# Shaping a nanobody against translation initiation factor IF-3

Our target was translation initiation factor IF-3 from the Parcubacteria group, a protein that helps bacterial ribosomes begin translation.

The target sequence, possibly one domain of the protein: MIKKPLFNNQIRAPRVRVIDEAGKQLGIISIQEALQTAKERNLDLIQVTERVEPPVCKLMDYGKYLYSEQKRARKEAKQQKSGQLKQIRISFVISAHDLETKAIQAGKFLKKGDKVKIEMRLRGREKSFGQLAREKMNKFLEILRNSVAIKIEREIKREPRGLTMIISKE

The starting nanobody: ELQLVESGGGLVQAGGSLTVSCAASGFTVDNYFDHWSRQAPGKERELVATIDIRGDTEYADTVKGRFTISRDNAKNTLYLQMNSLKPEDTAMYYCARTDLSGGYREYWGQGTQVTVSG

Modelled complex:
């Protein structure tokens, strides 16, 4: 949601601190002088502080301000849409029952909008069984797909401690 | 995460000096306008010192000659040196940063209390 600042004739303070379009301070001047300066430069006067006396105002095109706020809001929404990253660890020797239990847990996270990092820790000789470890990861995904549509965010990757991948809800 | 954290507040006797500092973290742009503001109970938050991207400083009349704002870019830290303190300087002191490169967002710290006994 775009936050609408006070601008031009909406600004109520009789004196304001003005920052010009290049970021230079122009000092504390009357609202009338600030509005005139904005008009002479074909810009708007935008109040950028909410709770400070005197308020700080910026000389800037209001359309450009709105575009910048919309762009920032889209970036923030994208970060929020990613949700939190939850981690599910499965051992190489995990039983079928425990694998199903972990998949149910992962499914709950996915349904809430979180991403899930799945980690299979490989120890000792287990590190030499990469294909079998991948097969177990894929079996975990098969169980998950029975309850939720998934999107692979990051494919299976070998790390020093074992295999990892990241998934989200489709 | 973008964060401003003030420190260095405390109790000081009238005529004394105190430096408060503000550690900034998570900021990836360097086009900013920084300030210290203060708020005493029941009063509006007063803008006391500013420093722009070029390092130019300005002060409220109530603190001119007594307070100095500075910035250490290597440490990403903003300072306010307060000399010749008076009981009327007692307030919660907040640092703030306005990001001039985008939506012109203003970020605030949580404040540090300065109390001047007289």
């Amino acid at each position: 949601m775009i936050k609408k600042p006070l601008f031009n004739n909406q600004i109520r303070a009789p004196r304001v601190r003005v920052i010009d379009e290049a970021g230079k301070q122009l000092g504390i001047i009357s609202i009338q002088e600030a509005l005139q300066t904005a008009k002479e430069r074909n810009l708007d006067l935008i109040q950028v502080t909410e709770r400070v006396e005197p308020p700080v105002c910026k000389l800037m095109d209001y359309g450009k301000y709105l575009y910048s706020e919309q762009k920032r809001a889209r970036k923030e929404a994208k970060q929020q849409k990613s949700g939190q990253l939850k981690q599910i660890r499965i051992s190489f020797v995990i039983s079928a029952h425990d694998l199903e239990t972990k998949a149910i847990q992962a499914g709950k996270f996915l349904k809430k909008g979180d991403k899930v990092k799945i980690e299979m820790r490989l120890r000792g000789r287990e590190k030499s069984f990469g294909q079998l470890a991948r097969e177990k990861m894929n079996k975990f995904l098969e169980i998950l797909r029975n309850s939720v549509a998934i999107k692979i965010e990051r494919e299976i990757k070998r790390e020093p401690r074992g295999l990892t991948m990241i998934i989200s809800k489709e | 995460e973008l964060q401003l954290v003030e420190s260095g507040g405390g109790l000081v006797q009238a005529g004394g000096s105190l430096t408060v500092s503000c550690a900034a973290s998570g900021f990836t742009v360097d086009n900013y306008f920084d300030h210290w503001s203060r708020q005493a109970p029941g009063k509006e938050r007063e803008l006391v010192a500013t420093i722009d991207i070029r390092g130019d400083t300005e002060y409220a009349d109530t603190v001119k000659g007594r307070f100095t704002i500075s910035r250490d870019n290597a440490k990403n830290t903003l300072y306010l040196q307060m000399n010749s303190l008076k009981p009327e300087d007692t307030a919660m002191y907040y640092c703030a940063r306005t990001d001039l490169s985008g939506g012109y967002r203003e970020y605030w710290g949580q404040g540090t209390q300065v109390t001047v006994s007289g």

The site covered strands carrying the target's Arg17, Ile19, Ile46, Val56, Lys58 and Met60, loops around Gln25 and Val48, and a helix presenting Tyr65, Ser68, Glu69 and Arg72. Numbering is sequential along each chain and follows no antibody scheme.

Every complex here was modelled, and every binding outcome was predicted from those models, not measured. We will compare each mutant with its parent, the best design up to that point.

## 1. R54N and G103R

We begin at the fringe, where the binder's Arg54 in CDR2 grazed target Lys24, and its Gly103 in CDR3 brushed the helix. The pair was computed to be unfavorable. No reliable pose emerged, so neither replacement could be singled out.

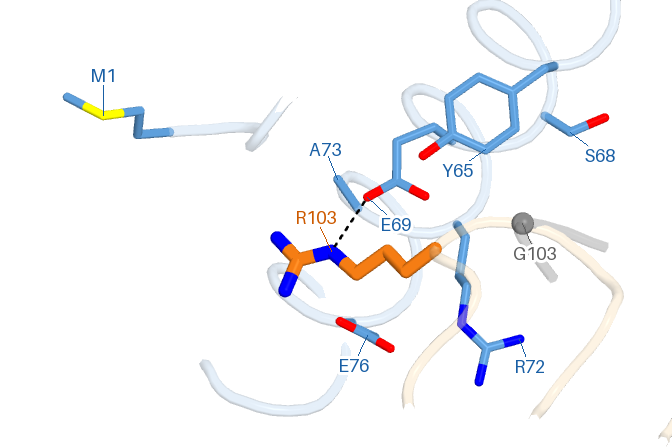
G103R near target Tyr65, Ser68, Glu69 and Arg72, with the old side chain gray, the new one orange and target residues blue. These views use one predicted model apiece and draw its polar contacts as dashes; the discussion ignores those that don't recur across predictions.

## 2. G103Q and Y104I

Here Gly103 changed along with its neighbor Tyr104, which lay against target Lys58, Met60 and Tyr65. Computed binding went down. The nanobody could not be placed with confidence; crowding at 103 and loss of the ring at 104 were both possible causes.

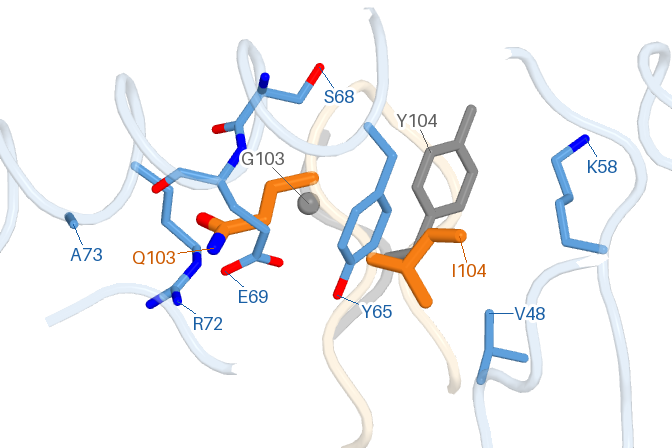
Y104I and G103Q laid onto the parent's pose, near target Val48, Lys58, Tyr65 and Glu69.

## 3. E58Y, G103N and Y104G

The same CDR3 pair changed with Glu58 in CDR2, which formed a salt bridge with target Arg17 and touched Gln25. This mutant was a poorer predicted binder, and the starting design remained the parent. The pose was too uncertain to show why.

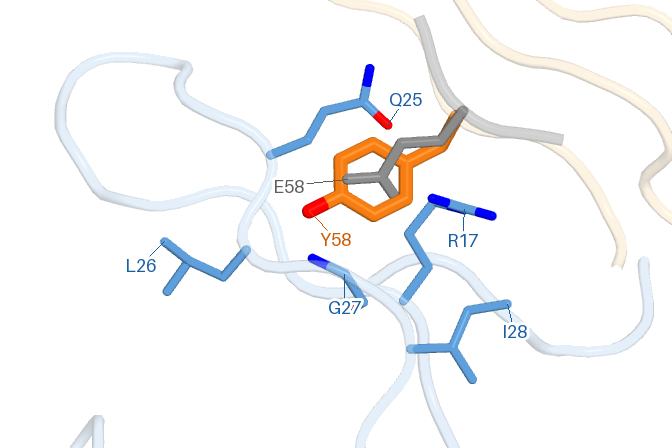
E58Y beside target Arg17, Gln25 and Gly27.

## 4. R54G and Y104F

This mutant removed the Arg54 side chain near target Lys24 and took the hydroxyl off Tyr104, which faced target Lys58, Met60 and Tyr65. Computed binding went up, and both replacements were carried forward.

Gly54 made no lasting contact, while Phe104 kept the tyrosine's partners and added target Ile46 and Val48. Burying a hydroxyl without a hydrogen-bond partner is costly, so this greasy patch plausibly preferred a plain ring, although R54G may have contributed.

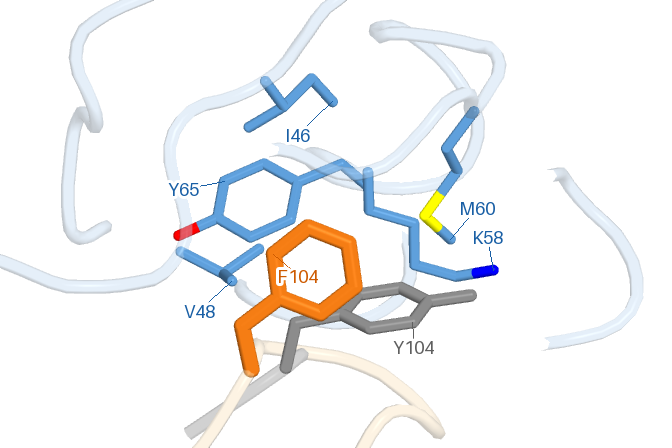
Y104F among target Ile46, Val48, Lys58, Met60 and Tyr65.

## 5. F104Y and R105L

Now the hydroxyl returned to that patch, and leucine replaced the binder's Arg105, which had rested against like-charged target Arg72 and paired with Glu76. The result was a predicted loss.

Tyr104 kept only target Val48 and Tyr65, as if the hydroxyl had unseated the ring. Leu105 still touched Arg72 but could form no salt bridge, so either replacement could have hurt.

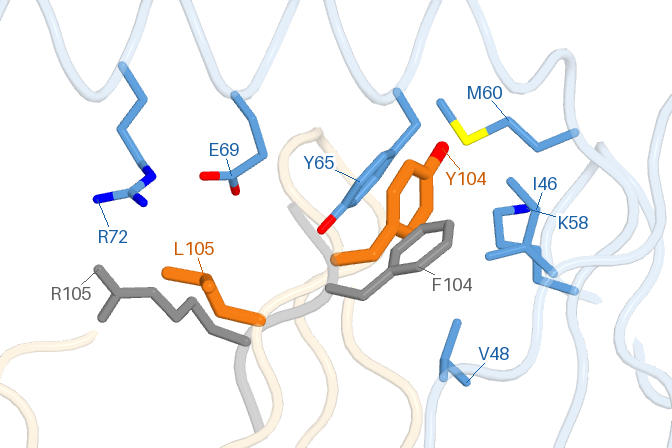
F104Y and R105L with target Ile46, Val48, Met60, Tyr65 and Arg72.

## 6. V29F, D56N and G102P

Each CDR changed here. The binder's Val29 had no regular partner, Asp56 made a salt bridge to target Lys24 and a backbone hydrogen bond to Gln25, and Gly102 skimmed target Ser68. The mutant was superior by the score and became the parent.

Pro102 settled against target Met60, Tyr65 and Ser68, while binder Gly103 and Glu106 gained hydrogen bonds to target Glu69 and Glu50, respectively. Asn56 kept its backbone bond, Phe29 stayed out of contact, and some contacts around target Gly23 and Gln25 disappeared. Proline may have stiffened CDR3 while adding nonpolar surface, though its effect was not isolated.

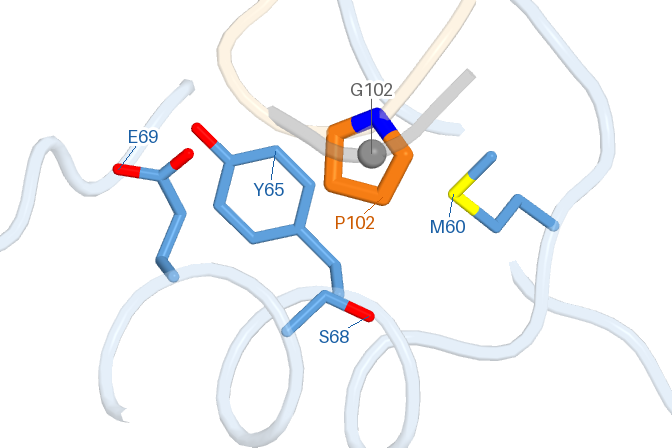
G102P beside target Met60, Tyr65, Ser68 and Glu69.

## 7. F33Y, D52Q and T57N

Let us turn to Phe33 in CDR1, which sat on target Ile19 and Val56. In CDR2, Asp52 and Thr57 only brushed the target's Gln25 loop. Computed binding went down sharply.

Tyr33 added contacts with target Arg17 and Gln25, Gln52 bonded to the backbone of target Gly23, and Asn57 found no partner. Meanwhile, binder Leu100 lost target Ile19 and Lys58. Perhaps the new polar contacts came at the expense of more valuable packing.

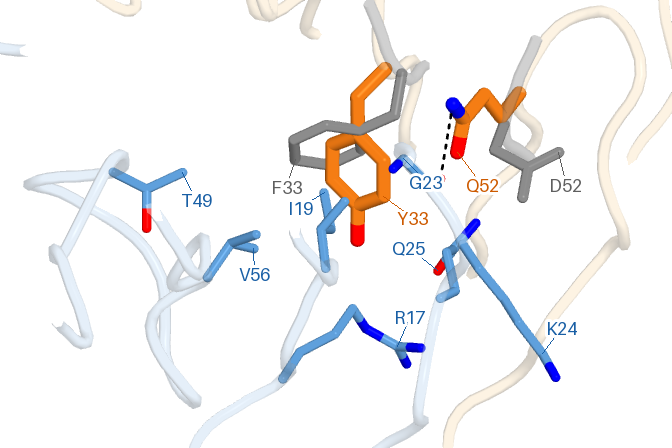
F33Y and D52Q near target Arg17, Ile19, Gly23, Gln25 and Val56.

## 8. N56D, E58S and R105T

These replacements rearranged charge. In the parent, the Asn56 backbone bonded to target Gln25, Glu58 paired with target Arg17, and Arg105 lay near target Arg72. Computed binding was essentially unchanged, and the parent stayed.

Asp56 kept the backbone bond, Ser58 hydrogen-bonded to Arg17, and Thr105 fell out of contact. Either the salt bridge mattered little, or relief from repulsion at 105 offset its loss.

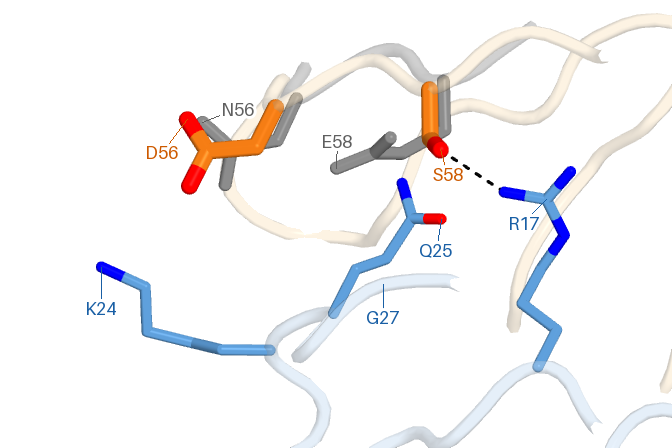
E58S and N56D beside target Arg17, Lys24, Gln25 and Gly27.

## 9. F33W and F104Y

Two binder aromatics changed together: Phe33, on target Ile19 and Val56, and Phe104, whose nonpolar patch now included target Pro5. This was a much poorer predicted binder.

Trp33 kept the same partners, but Tyr104 lost target Pro5, Ile46 and Met60, and binder Pro102 came away from Met60 and Tyr65. The backbone bond to target Glu69 shifted from Gly103 to Tyr104. The pattern suggested a displaced CDR3.

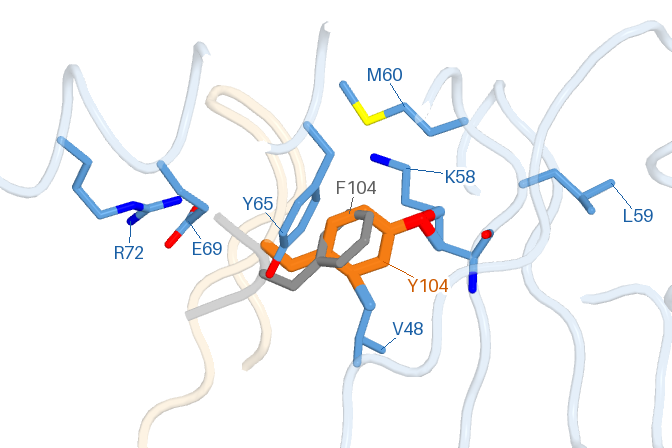
F104Y near target Val48, Lys58, Met60, Tyr65 and Glu69, with the parent laid onto the mutant's pose.

## 10. F29V and F33W

Tryptophan again replaced Phe33 over target Ile19 and Val56, while the binder's noncontacting Phe29 reverted to valine. The pair was computed to be favorable, giving us a new parent.

Trp33 kept both partners, reached target Arg17 and hydrogen-bonded to Gln25. Binder Asp52 and Ile53 re-engaged the Gln25 loop, although framework Arg45 lost its backbone bond to target Glu53. The indole, a broad ring with a hydrogen-bond donor, seemed to suit this mixed surface. F29V may also have helped, but the comparison pointed to F104Y as the previous mutant's liability.

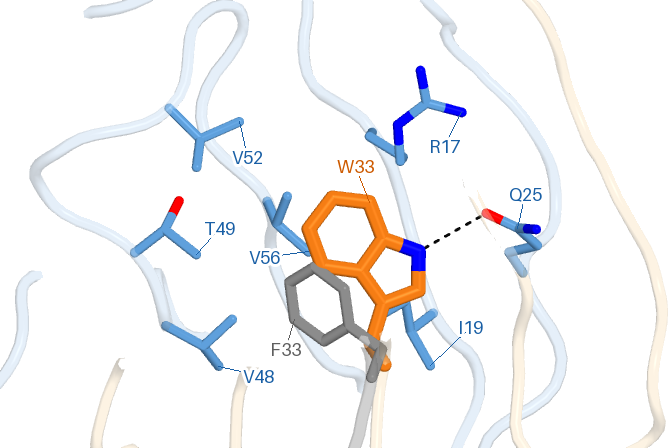
F33W among target Arg17, Ile19, Gln25 and Val56.

## 11. N56D and E106L

The binder's Asn56 held target Gln25 through its own backbone, while Glu106 in CDR3 touched target Thr49 and bonded to the Glu50 backbone. The mutant was inferior by the score.

Asp56 kept its bond, but Leu106 merely grazed Thr49, and framework Trp108 lost target Arg51. A leucine side chain cannot accept a hydrogen bond, which made E106L the likelier cause.

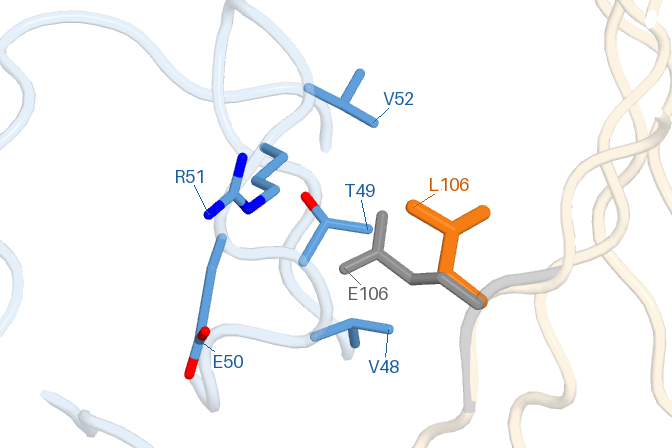
E106L beside target Val48, Thr49, Glu50 and Arg51.

## 12. T57L, E58Q and F104Y

In the parent, Thr57 lightly touched target Gln25, Glu58 engaged target Arg17, Gln25 and the Gly27 backbone, and Phe104 filled the nonpolar patch. The predicted loss was large. No trustworthy pose remained, though earlier mutants cast suspicion on the hydroxyl at 104.

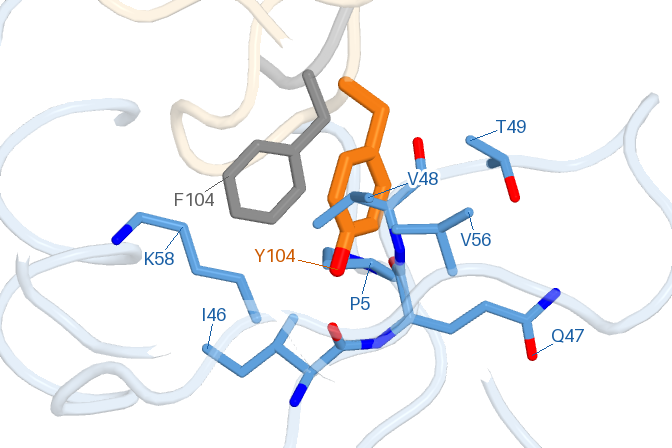
F104Y laid onto the parent's pose, near target Pro5, Ile46, Val48 and Lys58.

## 13. H35V, I53L and G103L

The binder's His35 in CDR1 grazed target Val52, Ile53 in CDR2 rested on target Gly23, and the Gly103 backbone bonded to target Glu69. Computed binding went down steeply, and the pose became uncertain. Every mutant with a side chain at 103 lost its pose, suggesting little room beside the helix, although each carried other replacements.

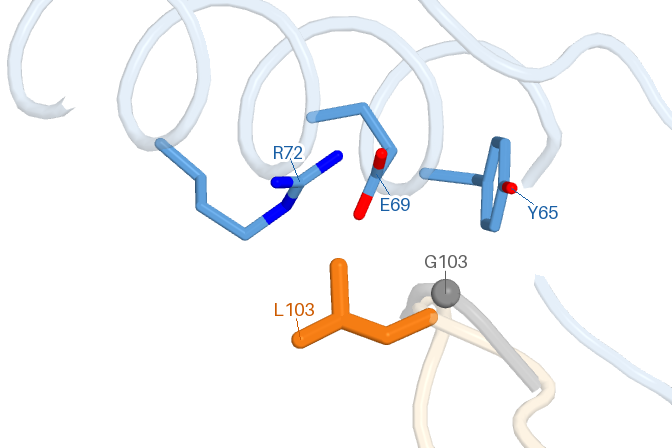
G103L laid onto the parent's pose, beside target Tyr65, Glu69 and Arg72.

## 14. D52N and L100Y

The binder's Asp52 lay against target Lys24 and bonded to the Gln25 backbone, while Leu100 in CDR3 touched target Ile19 and Lys58. These replacements were computed to be strongly unfavorable. Tyrosine may have been too bulky, or the negative charge useful beside Lys24, but there was no dependable pose to tell us.

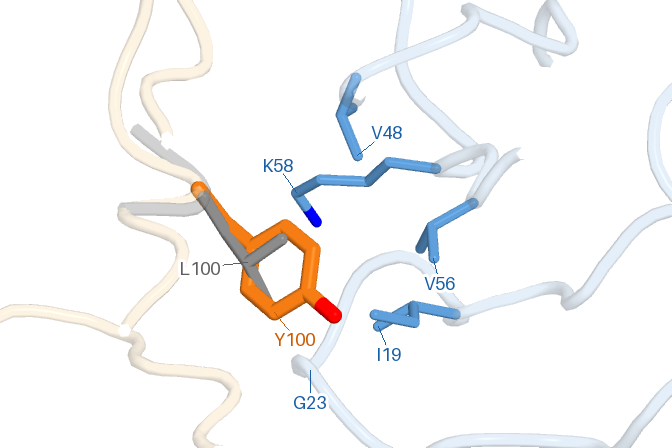
L100Y laid onto the parent's pose, among target Ile19, Val48, Val56 and Lys58.

## 15. T57I, E58Y and E106S

Along with Thr57 at the edge of target Gln25, this mutant replaced the glutamates holding target Arg17 and the Glu50 backbone. It was far inferior by the score and could not be placed reliably. Disturbing polar contacts in both CDR2 and CDR3 may have been too much.

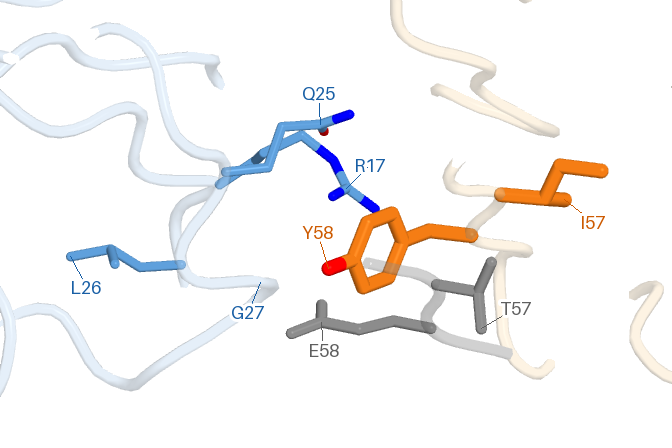
E58Y and T57I near target Arg17, Gln25, Leu26 and Gly27.

## 16. P102F and E106N

Back in CDR3, Pro102 nestled against target Met60, Tyr65 and Ser68, and Glu106 held target Thr49 and Glu50. Replacing them gave a much poorer predicted binder.

Phe102 traded Tyr65 for target Lys64, and Asn106 bonded instead to the backbone of target Val48. Between them, Gly103 lost target Glu69 and Phe104 lost target Pro5, consistent with a loop no longer held in shape.

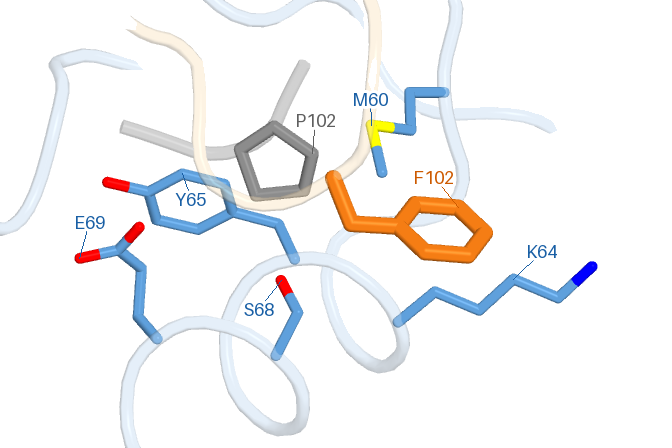
P102F beside target Met60, Lys64, Tyr65 and Ser68.

## 17. D52N, I53V and F104Y

These were all conservative replacements, at Asp52 and Ile53 against the target's Gly23–Gln25 loop and at Phe104 in the nonpolar patch. Together they brought a large predicted loss. With no credible pose, the CDR2 changes could not be separated from the familiar suspect, Tyr104.

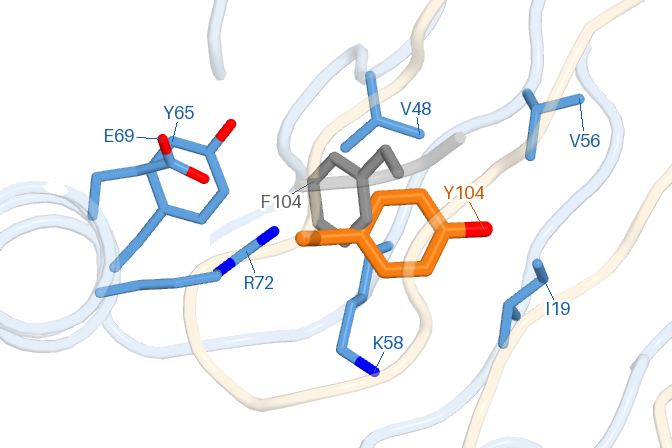
F104Y near target Val48, Lys58, Tyr65 and Glu69.

## What this target wants from a binder

The best design was mutant 10, a far better predicted binder than the start, with an interface modelled at moderate confidence. It carried F33W, R54G, D56N, G102P and Y104F.

Its sequence: ELQLVESGGGLVQAGGSLTVSCAASGFTVDNYWDHWSRQAPGKERELVATIDIGGNTEYADTVKGRFTISRDNAKNTLYLQMNSLKPEDTAMYYCARTDLSPGFREYWGQGTQVTVSG

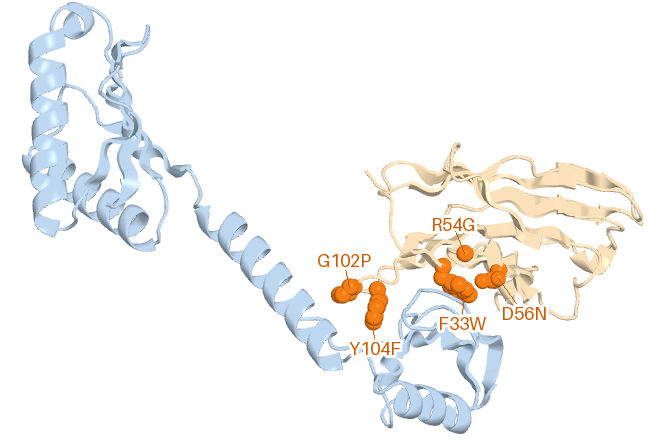
The whole final complex, with the target pale blue, the binder pale orange and side chains that differ from the start as orange spheres.

Because replacements always came in groups, the lessons for single positions are inferences. In CDR3, the predictions favored proline at 102 and glycine at 103 against the helix, followed by phenylalanine at 104 on target Pro5, Ile46, Val48, Met60 and Tyr65. Flanking these, they favored leucine at 100 on target Ile19 and glutamate at 106, reaching the backbone of target Glu50.

Across the site, they favored tryptophan at 33, spanning target Arg17, Ile19, Gln25 and Val56, with binder Asp52 and Ile53 holding the Gln25 loop. Position 58 appeared to need a polar partner for target Arg17, with serine tolerated in one combination.

The predictions argued against tyrosine at 104, any side chain at 103, aromatic bulk at 100 or 102, and a shorter or nonpolar residue at 106.